Mutating a minibinder against ribosomal protein mL53

The target is large ribosomal subunit protein mL53 from Phlebobranchia, possibly a single domain of it: MAGPPRFVPTVIGKLVKIARKRPDLTNVSSIQIHMCPWEKNSTSTKSFWMTVSGEKSRKTNRLCPINTNVAHDGSEPTITVQFYDEEKLCIHGQYLTAEEIMYHFNSFCINKGLVKKDTNTTLF

The starting design is a 66-residue minibinder: GREYYVYEMNDGEYRVTVIVDERHRILMLMVRNGSGEISPETLRRIERRARAVVAAAAARRRRHNQ

Folding the sequences together gives this model.
């Protein structure tokens, strides 16, 4: 098995620009959020939840359910995004900042909005 | 900035991209398939296999660098 490729993400300018974009849920069929909100490791996931649940986000696709499962069992926070094209993105929020989560989420959403079928470009 | 490692793996019909940080912690998975919804049980199985792939690659890299 070959070793993994390495990425060096475009750090400050590009990450911030994409992370600050309004979430566009056009291509998102559902979002499931699991977290223990009293735990410190869920802070960024809670921030993501508040951002995508806002009116600016929901108006882009009012048919996209956003469901939150709140637990107290110490389980790690997860975000599961289902896209209409049968792809599913699972984000493990405990190691990511709110800006990193938004950057990656928005990057995948933007990539889905490109109508070309060639989607092999990675936005990391 | 942060460096990410990207692993590609297959699990039956599922094609999985696993994104990890420099400490080999899984940050994200992208799961692609040709058949609809993925059950939570299937996703947990995929995650276990992804952790094993990452752990094996990390161990191999350590031996190479020694």
């Amino acid at each position: 098995m070959a070793g993994p490729p390495r990425f060096v993400p475009t750090v400050i300018g590009k990450l911030v620009k994409i992370a600050r974009k309004r979430p566009d849920l056009t291509n998102v069929s559902s979002i499931q959020i699991h977290m223990c909100p009293w735990e410190k490791n869920s802070t960024s996931t809670k921030s993501f939840w508040m951002t995508v649940s806002g009116e600016k986000s929901r108006k882009t696709n009012r048919l996209c359910p956003i469901n939150t499962n709140v637990a107290h069992d110490g389980s790690e926070p997860t975000i599961t995004v289902q896209f209409y094209d049968e792809e599913k993105l699972c984000i493990h929020g405990q190691y990511l900042t709110a800006e990193e989560i938004m950057y990656h989420f928005n990057s995948f959403c933007i990539n889905k909005g490109l109508v070309k079928k060639d989607t092999n470009t990675t936005l990391f | 900035g942060r460096e990410y490692y990207v692993y590609e793996m297959n699990d039956g019909e599922y094609r999985v991209t696993v994104i990890v940080d420099e400490r080999h912690r899984i940050l994200m998975l992208m799961v692609r398939n040709g058949s609809g919804e993925i059950s939570p049980e299937t996703l947990r199985r995929i995650e276990r296999r992804a952790r094993a792939v990452v752990a094996a690659a990390a161990a191999r890299r350590r031996r190479h660098n020694q």

The binder's third strand pairs with the target strand spanning Lys88 to His92, beside a target helix bearing Glu100, His104 and Phe108. Its first strand runs along the target's N-terminal segment. All structures and binding effects here are computed, and none is measured in a laboratory. Every mutation is in the binder.

1. When p.Met28Tyr is applied, binding is predicted to weaken greatly. Met28, in the third strand, rests against target Leu89, Ile91, His104 and Phe124. Tyrosine keeps most of these partners and hydrogen-bonds to target His104, but trades Phe124 for Phe108. A large, rigid ring probably suits this enclosed spot poorly, despite the new bond. The starting design remains the best so far.

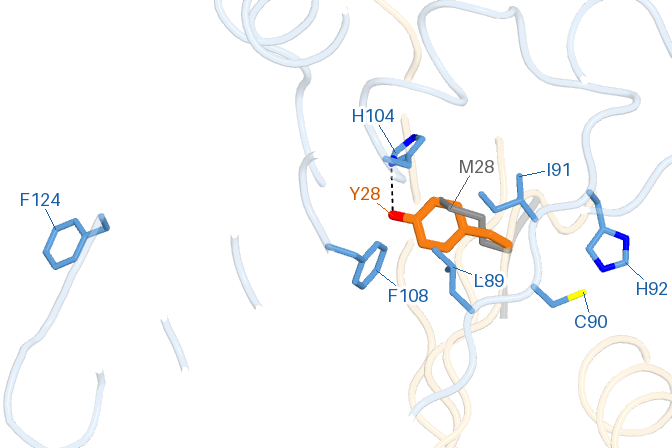
The p.Met28Tyr site with target Leu89, Ile91, His104 and Phe124, showing the old side chain in gray, the new in orange and target residues in blue. The close-ups each come from a single predicted structure, whose polar contacts are dashed; the text counts only contacts that most of the models share.

2. Next come p.Glu3Gln and p.Tyr4Met, in the first strand. Together they leave predicted binding about the same. Gln3 gives up a salt bridge to target Arg6 and lies against Phe7. Met4 touches target His104 but loses tyrosine's hydrogen bond to it and the Phe124 contact, while its backbone pairs with Val8 instead of Phe7. Neither mutation is kept.

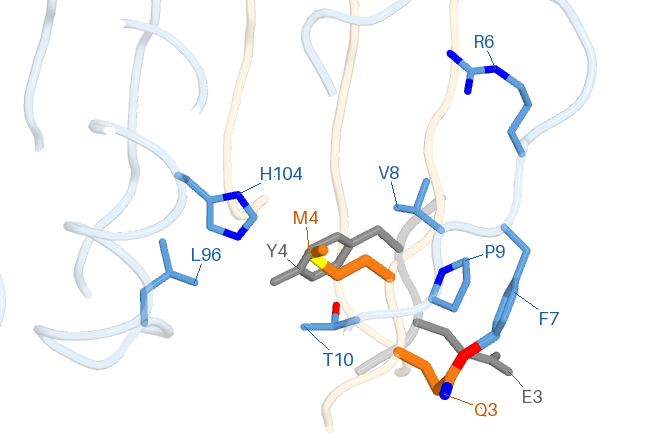
Close-up of p.Glu3Gln and p.Tyr4Met with target Arg6, Phe7, Val8 and His104.

3. The computed effect of p.Tyr5Phe is neutral. Removing this first-strand hydroxyl ends a hydrogen bond to target Arg6, and the ring shifts from target Pro4 to Pro5. The bond appears dispensable, at least while a ring still lies on a proline. Tyr5 stays.

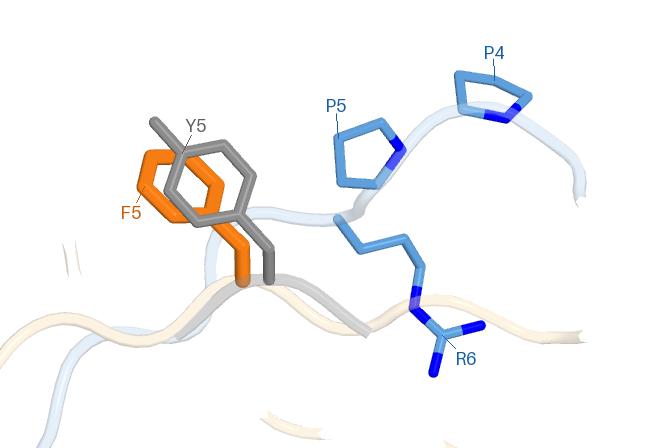
Close-up of p.Tyr5Phe with target Pro4, Pro5 and Arg6.

4. After p.Met30Phe and p.Ile38Ala, predicted binding is better than that of the best design so far. In the third strand, Phe30 keeps methionine's contacts with target Glu87, Leu89 and Phe108 and adds Lys88. In the following loop, Ala38 stops leaning on target Lys88 but retains its backbone hydrogen bond there. Binder Glu37 now forms a salt bridge with that lysine and touches target Gln82. The credit cannot be divided, and both mutations are carried forward.

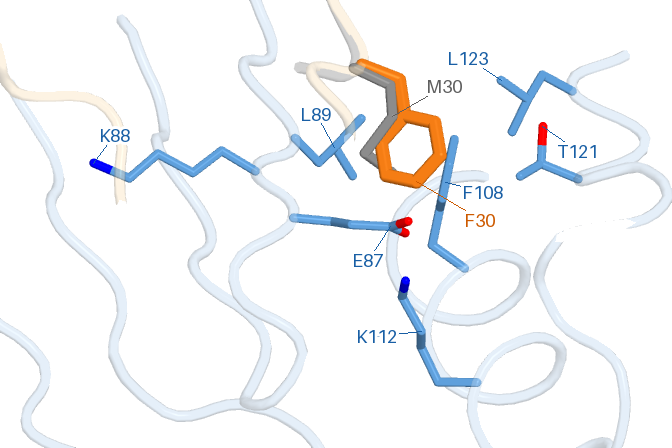
Close-up of p.Met30Phe with target Glu87, Lys88, Leu89 and Phe108.

5. With p.Glu8Tyr and p.Leu27Trp, binding should weaken. The binder adopts a different pose. Glu8, in the first strand, had a salt bridge to target Arg6, while third-strand Leu27 paired with the backbone of target His92 and lay against Tyr95 and Leu96. Now Tyr8 takes over those last partners, and Trp27 pairs with target Arg6. Either mutation could drive the rearrangement, and both are dropped.

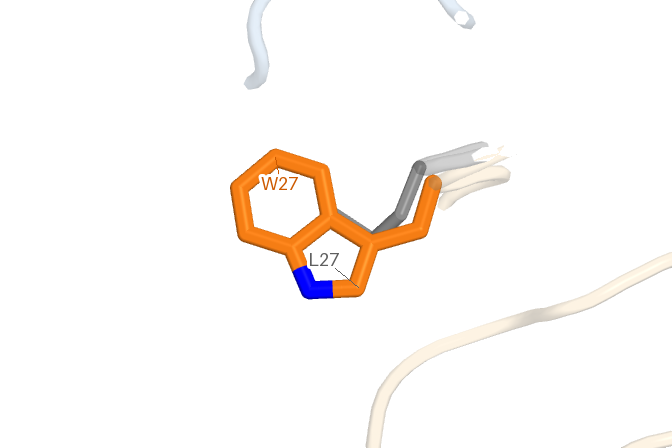
Close-up of p.Leu27Trp with the two binders overlaid and no target residue near enough to draw.

6. Consider p.Thr17Ile with p.Arg25Asn. The pair hurts predicted binding. Position 17, in the second strand, has no lasting target contact either way, and loop residue 25 still touches target Tyr95. Elsewhere, binder Glu37 loses target Gln82 and Lys88, and binder Glu47 sits near the like-charged target Glu76. These indirect changes may explain the loss, and the pair is discarded.

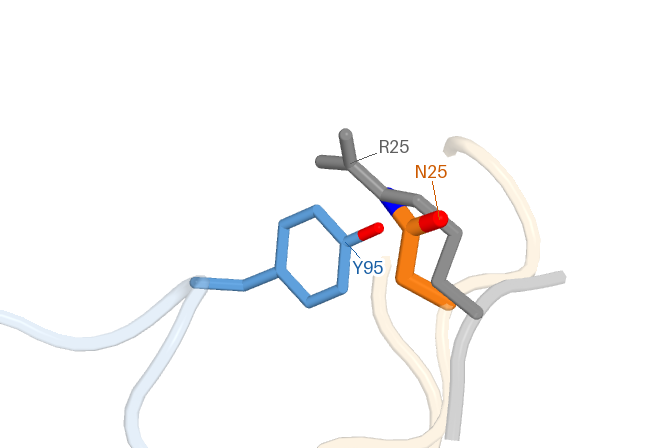
Close-up of p.Arg25Asn with target Tyr95.

7. The modelled effect of p.Tyr4Met alone is neutral. Methionine cannot keep the side-chain hydrogen bond to target His104, but it still covers His104 and Phe124 and gains a backbone bond to Val8. The exchange seems roughly even, and Tyr4 stays.

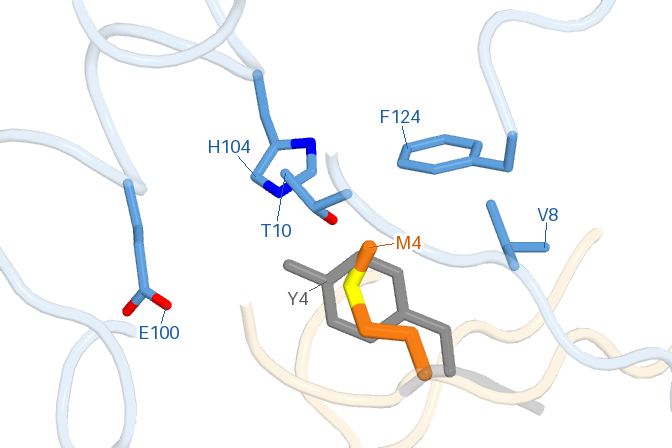
Close-up of p.Tyr4Met with target Val8, His104 and Phe124.

8. After p.Tyr5Asp and p.Met28Val, predicted binding is far worse than that of the best design so far. No reliable placement of the binder emerges, so new contacts cannot be read. Aspartate removes the ring that lay on target Pro5, and valine shortens the side chain facing target Leu89, Ile91 and His104. Either or both may be responsible, and neither is kept.

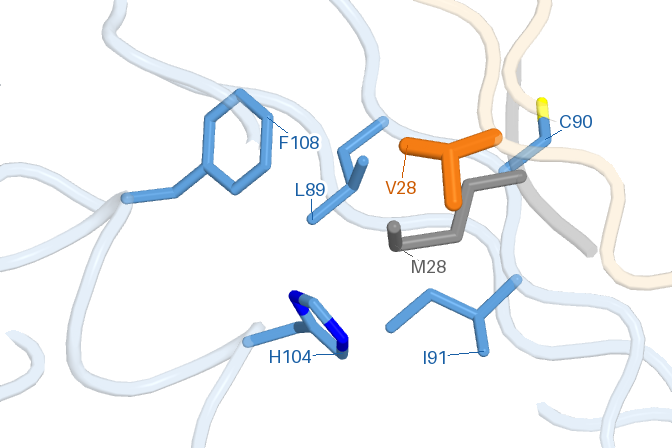
Close-up of p.Met28Val, overlaid on the earlier pose, with target Leu89, Ile91 and His104.

9. When p.Glu3Gln and p.Ile26Pro are applied, binding is expected to weaken. The contacts do not explain it: residue 3 still lies on target Phe7, and loop residue 26 only grazes target His92 and Tyr95, as before. Since Gln3 is tolerated in variant 2, suspicion falls on proline, which may constrain the backbone entering the third strand. Both are dropped.

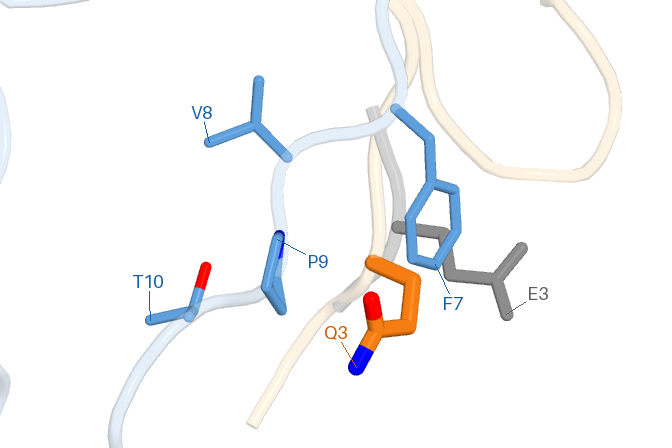
Close-up of p.Glu3Gln with target Phe7, Val8 and Pro9.

10. Now take p.Glu3Pro with p.Met28Ala. Predicted binding hardly changes. Pro3 adds target Pro9 to its Phe7 contact, while Ala28 reaches only target Ile91, losing Leu89 and His104. Binder Ile19 now touches target His104, and binder Tyr4 switches its hydrogen bond to target Tyr103. Such gains may offset the losses, which include binder Glu8's salt bridge to target Arg6. Met28 is evidently replaceable in this combination, but the variant is not kept.

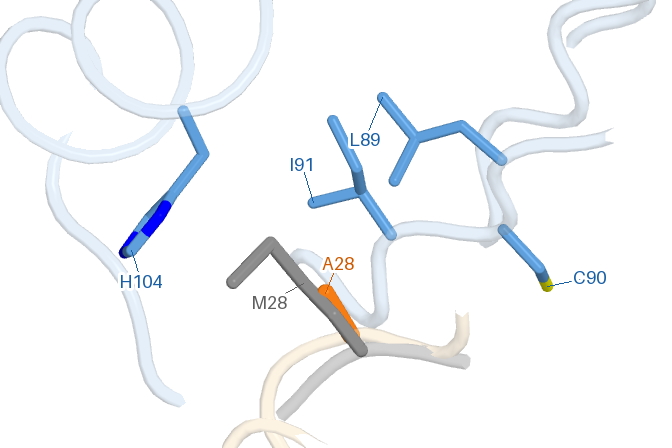
Close-up of p.Met28Ala with target Leu89, Ile91 and His104.

11. The computed effect of p.Met28Leu with p.Phe30Pro is strongly detrimental. The binder finds no dependable pose. Both positions lie in the third strand and previously faced the hydrophobic surface around target Leu89. Proline lacks a backbone amide hydrogen and tends to disrupt sheets, making it a plausible cause, although leucine is not tested alone. Both are dropped.

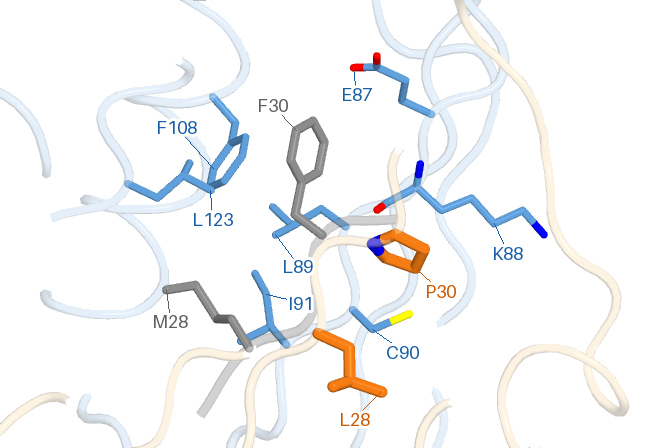
Close-up of p.Met28Leu and p.Phe30Pro, overlaid on the earlier pose, with target Glu87, Leu89, Ile91 and Phe108.

12. After p.Glu22Arg, predicted binding is on par with that of the best design so far. This loop position makes no lasting target contact with either side chain, which likely explains why reversing its charge matters so little. Glu22 stays.

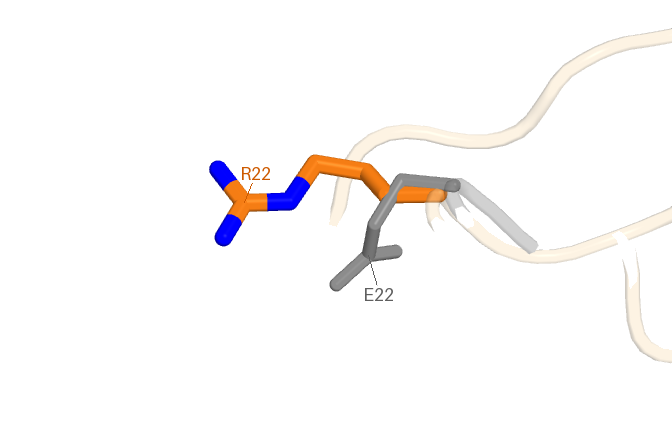
Close-up of p.Glu22Arg, with no target residue near enough to draw.

13. With p.Arg2Trp, binding should weaken. Near the binder's N-terminus, Arg2 forms a salt bridge with target Glu100 and a hydrogen bond to the Tyr95 backbone. Tryptophan loses both and lies against target Leu15, Glu100 and Tyr103. The added packing apparently does not replace charge pairing beside this acidic residue, so Arg2 stays.

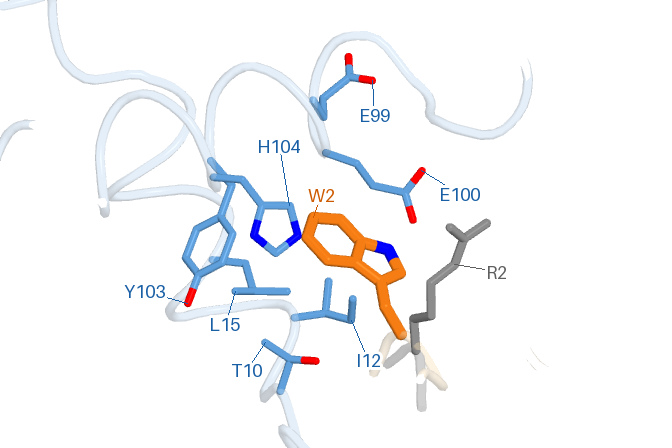
Close-up of p.Arg2Trp with target Leu15, Glu100 and Tyr103.

14. Consider p.Tyr4Phe. It hurts predicted binding. The ring touches target Thr10 and His104 but loses both the His104 hydrogen bond and the Phe124 contact. Methionine also lacks that bond and is tolerated, yet it gains backbone pairing with target Val8, which phenylalanine does not. The uncompensated loss may be what matters, and Tyr4 stays.

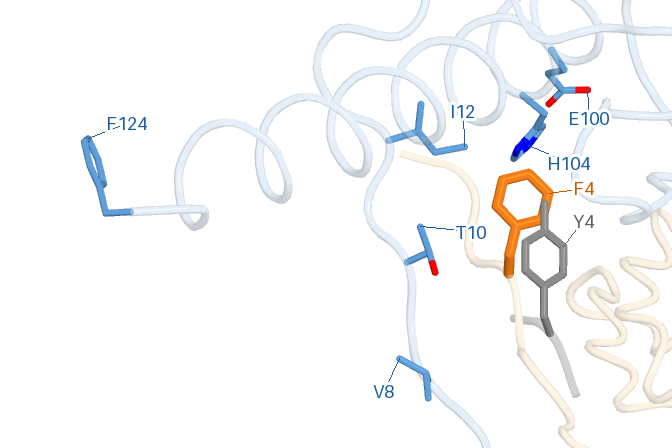
Close-up of p.Tyr4Phe with target Thr10, His104 and Phe124.

15. The modelled effect of p.Tyr4Glu is neutral. Glutamate gives up the ring's packing against target His104 and Phe124, but it hydrogen-bonds to His104 and pairs with the Val8 backbone. Position 4 thus seems able to do without an aromatic ring when hydrogen bonds hold it in place. The mutation is not kept.

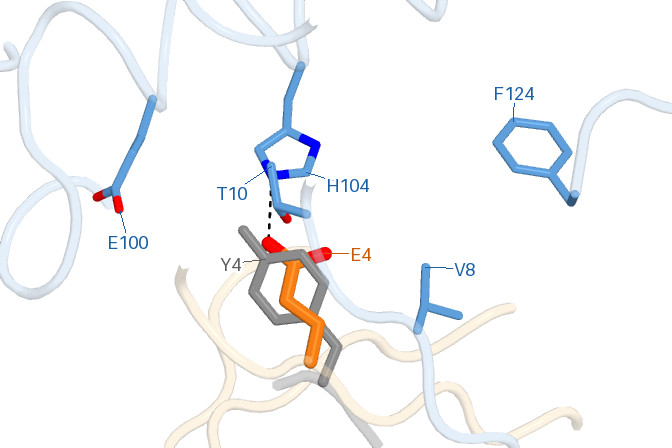
Close-up of p.Tyr4Glu with target Val8, His104 and Phe124.

16. After p.Phe30Val, predicted binding is better than that of the best design so far. Valine still touches target Glu87 and Phe108 but no longer Lys88 or Leu89. Binder Arg32 gains a salt bridge to target Glu87, and the backbone of binder Gly36 bonds to target Glu86. A compact, strand-favoring side chain may let these neighbors settle closer, outweighing some lost packing. Val30 is carried forward.

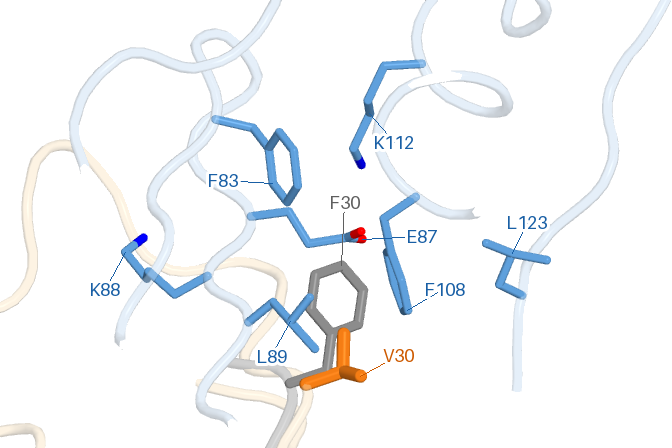
Close-up of p.Phe30Val with target Glu87, Lys88, Leu89 and Phe108.

17. When p.Tyr4Trp and p.Val6Asp are applied, binding is expected to weaken. Trp4 touches target Leu96 and His104 but loses the hydrogen bonds to Val8 and His104. Val6 had paired with the target Arg6 backbone and nestled against Arg6, Val8 and Phe124, whereas Asp6 only brushes the target's N-terminus. Loosened first-strand pairing is the likely cost, though neither mutation is isolated. Both are dropped.

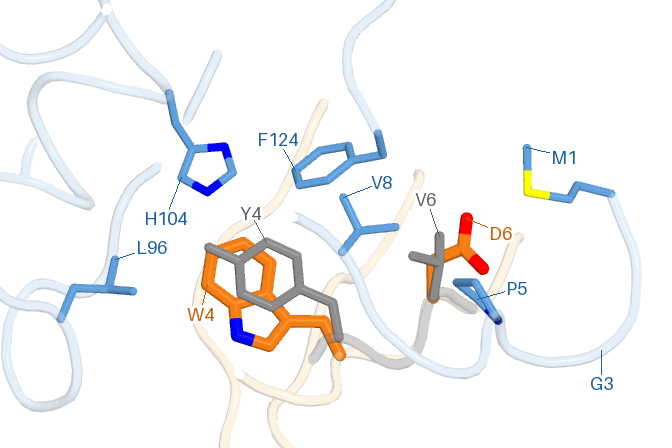
Close-up of p.Tyr4Trp and p.Val6Asp with target Met1, Val8, Leu96, His104 and Phe124.

18. Next is p.Leu29Ile. It leaves predicted binding about the same. This third-strand residue keeps its backbone bond to target Cys90 but loses its packing there, and binder Glu47 loses its hydrogen bond to target His92. Backbone pairing appears to be the main job of position 29, and Leu29 stays.

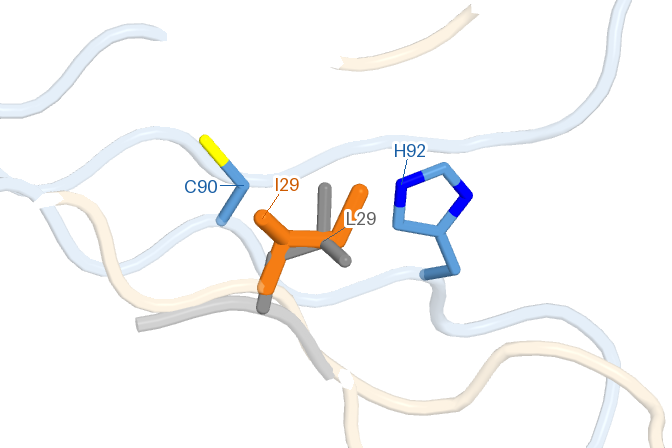
Close-up of p.Leu29Ile with target Cys90 and His92.

19. The computed effect of p.Glu47Asn is favorable. This helix position hydrogen-bonds to target His92 both before and after. Asparagine removes a negative charge that approaches target Glu76 in variants 6 and 15, so it may ease repulsion. New contacts also appear: binder Glu37 with target Ser30, binder Ala38 with target Gln82, and binder Leu43 with target Thr80. Asn47 is kept.

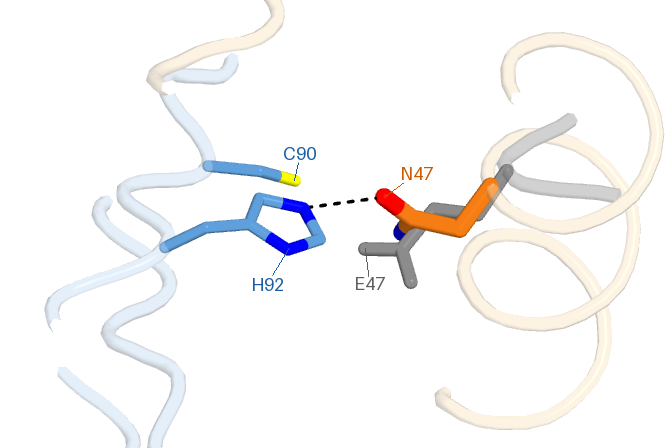
Close-up of p.Glu47Asn with target Cys90 and His92.

The best design overall is variant 19, which differs from the start by p.Met30Val, p.Ile38Ala and p.Glu47Asn. It is predicted to bind far better than the starting design, with a confidently modelled interface.

Its sequence is: GREYYVYEMNDGEYRVTVIVDERHRILMLVVRNGSGEASPETLRRINRRARAVVAAAAARRRRHNQ

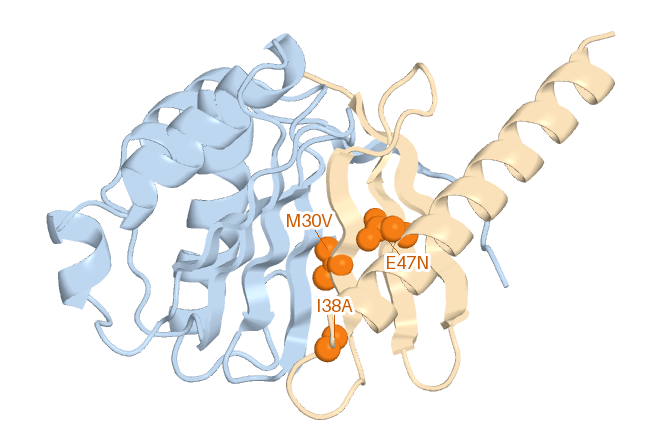
The final complex, with the target pale blue, the binder pale orange and side chains that differ from the start as orange spheres.

For this target, the predictions favor a binder that pairs strands in two places: binder residues 27, 29 and 31 with target His92, Cys90 and Lys88, and binder residues 4 and 6 with target Val8 and Arg6. Hydrophobic side chains of modest size suit the surface around target Leu89, Ile91 and Phe108, with methionine at binder position 28 and valine preferred to phenylalanine at 30. Leu27 and Val6 supply further nonpolar packing. Position 4 accepts tyrosine, methionine or glutamate, each making a side-chain or backbone hydrogen bond.

Around the edges, the predictions favor Arg2 opposite target Glu100, Arg32 opposite target Glu87, and a neutral hydrogen-bonding residue at 47 beside target His92. Ala38 is retained but never tested alone. They disfavor tyrosine at 28, tryptophan at 2 and phenylalanine at 4. On the less certain evidence of paired mutations, they also argue against proline at 26 or 30, aspartate at 5 or 6, and tryptophan at 4 or 27.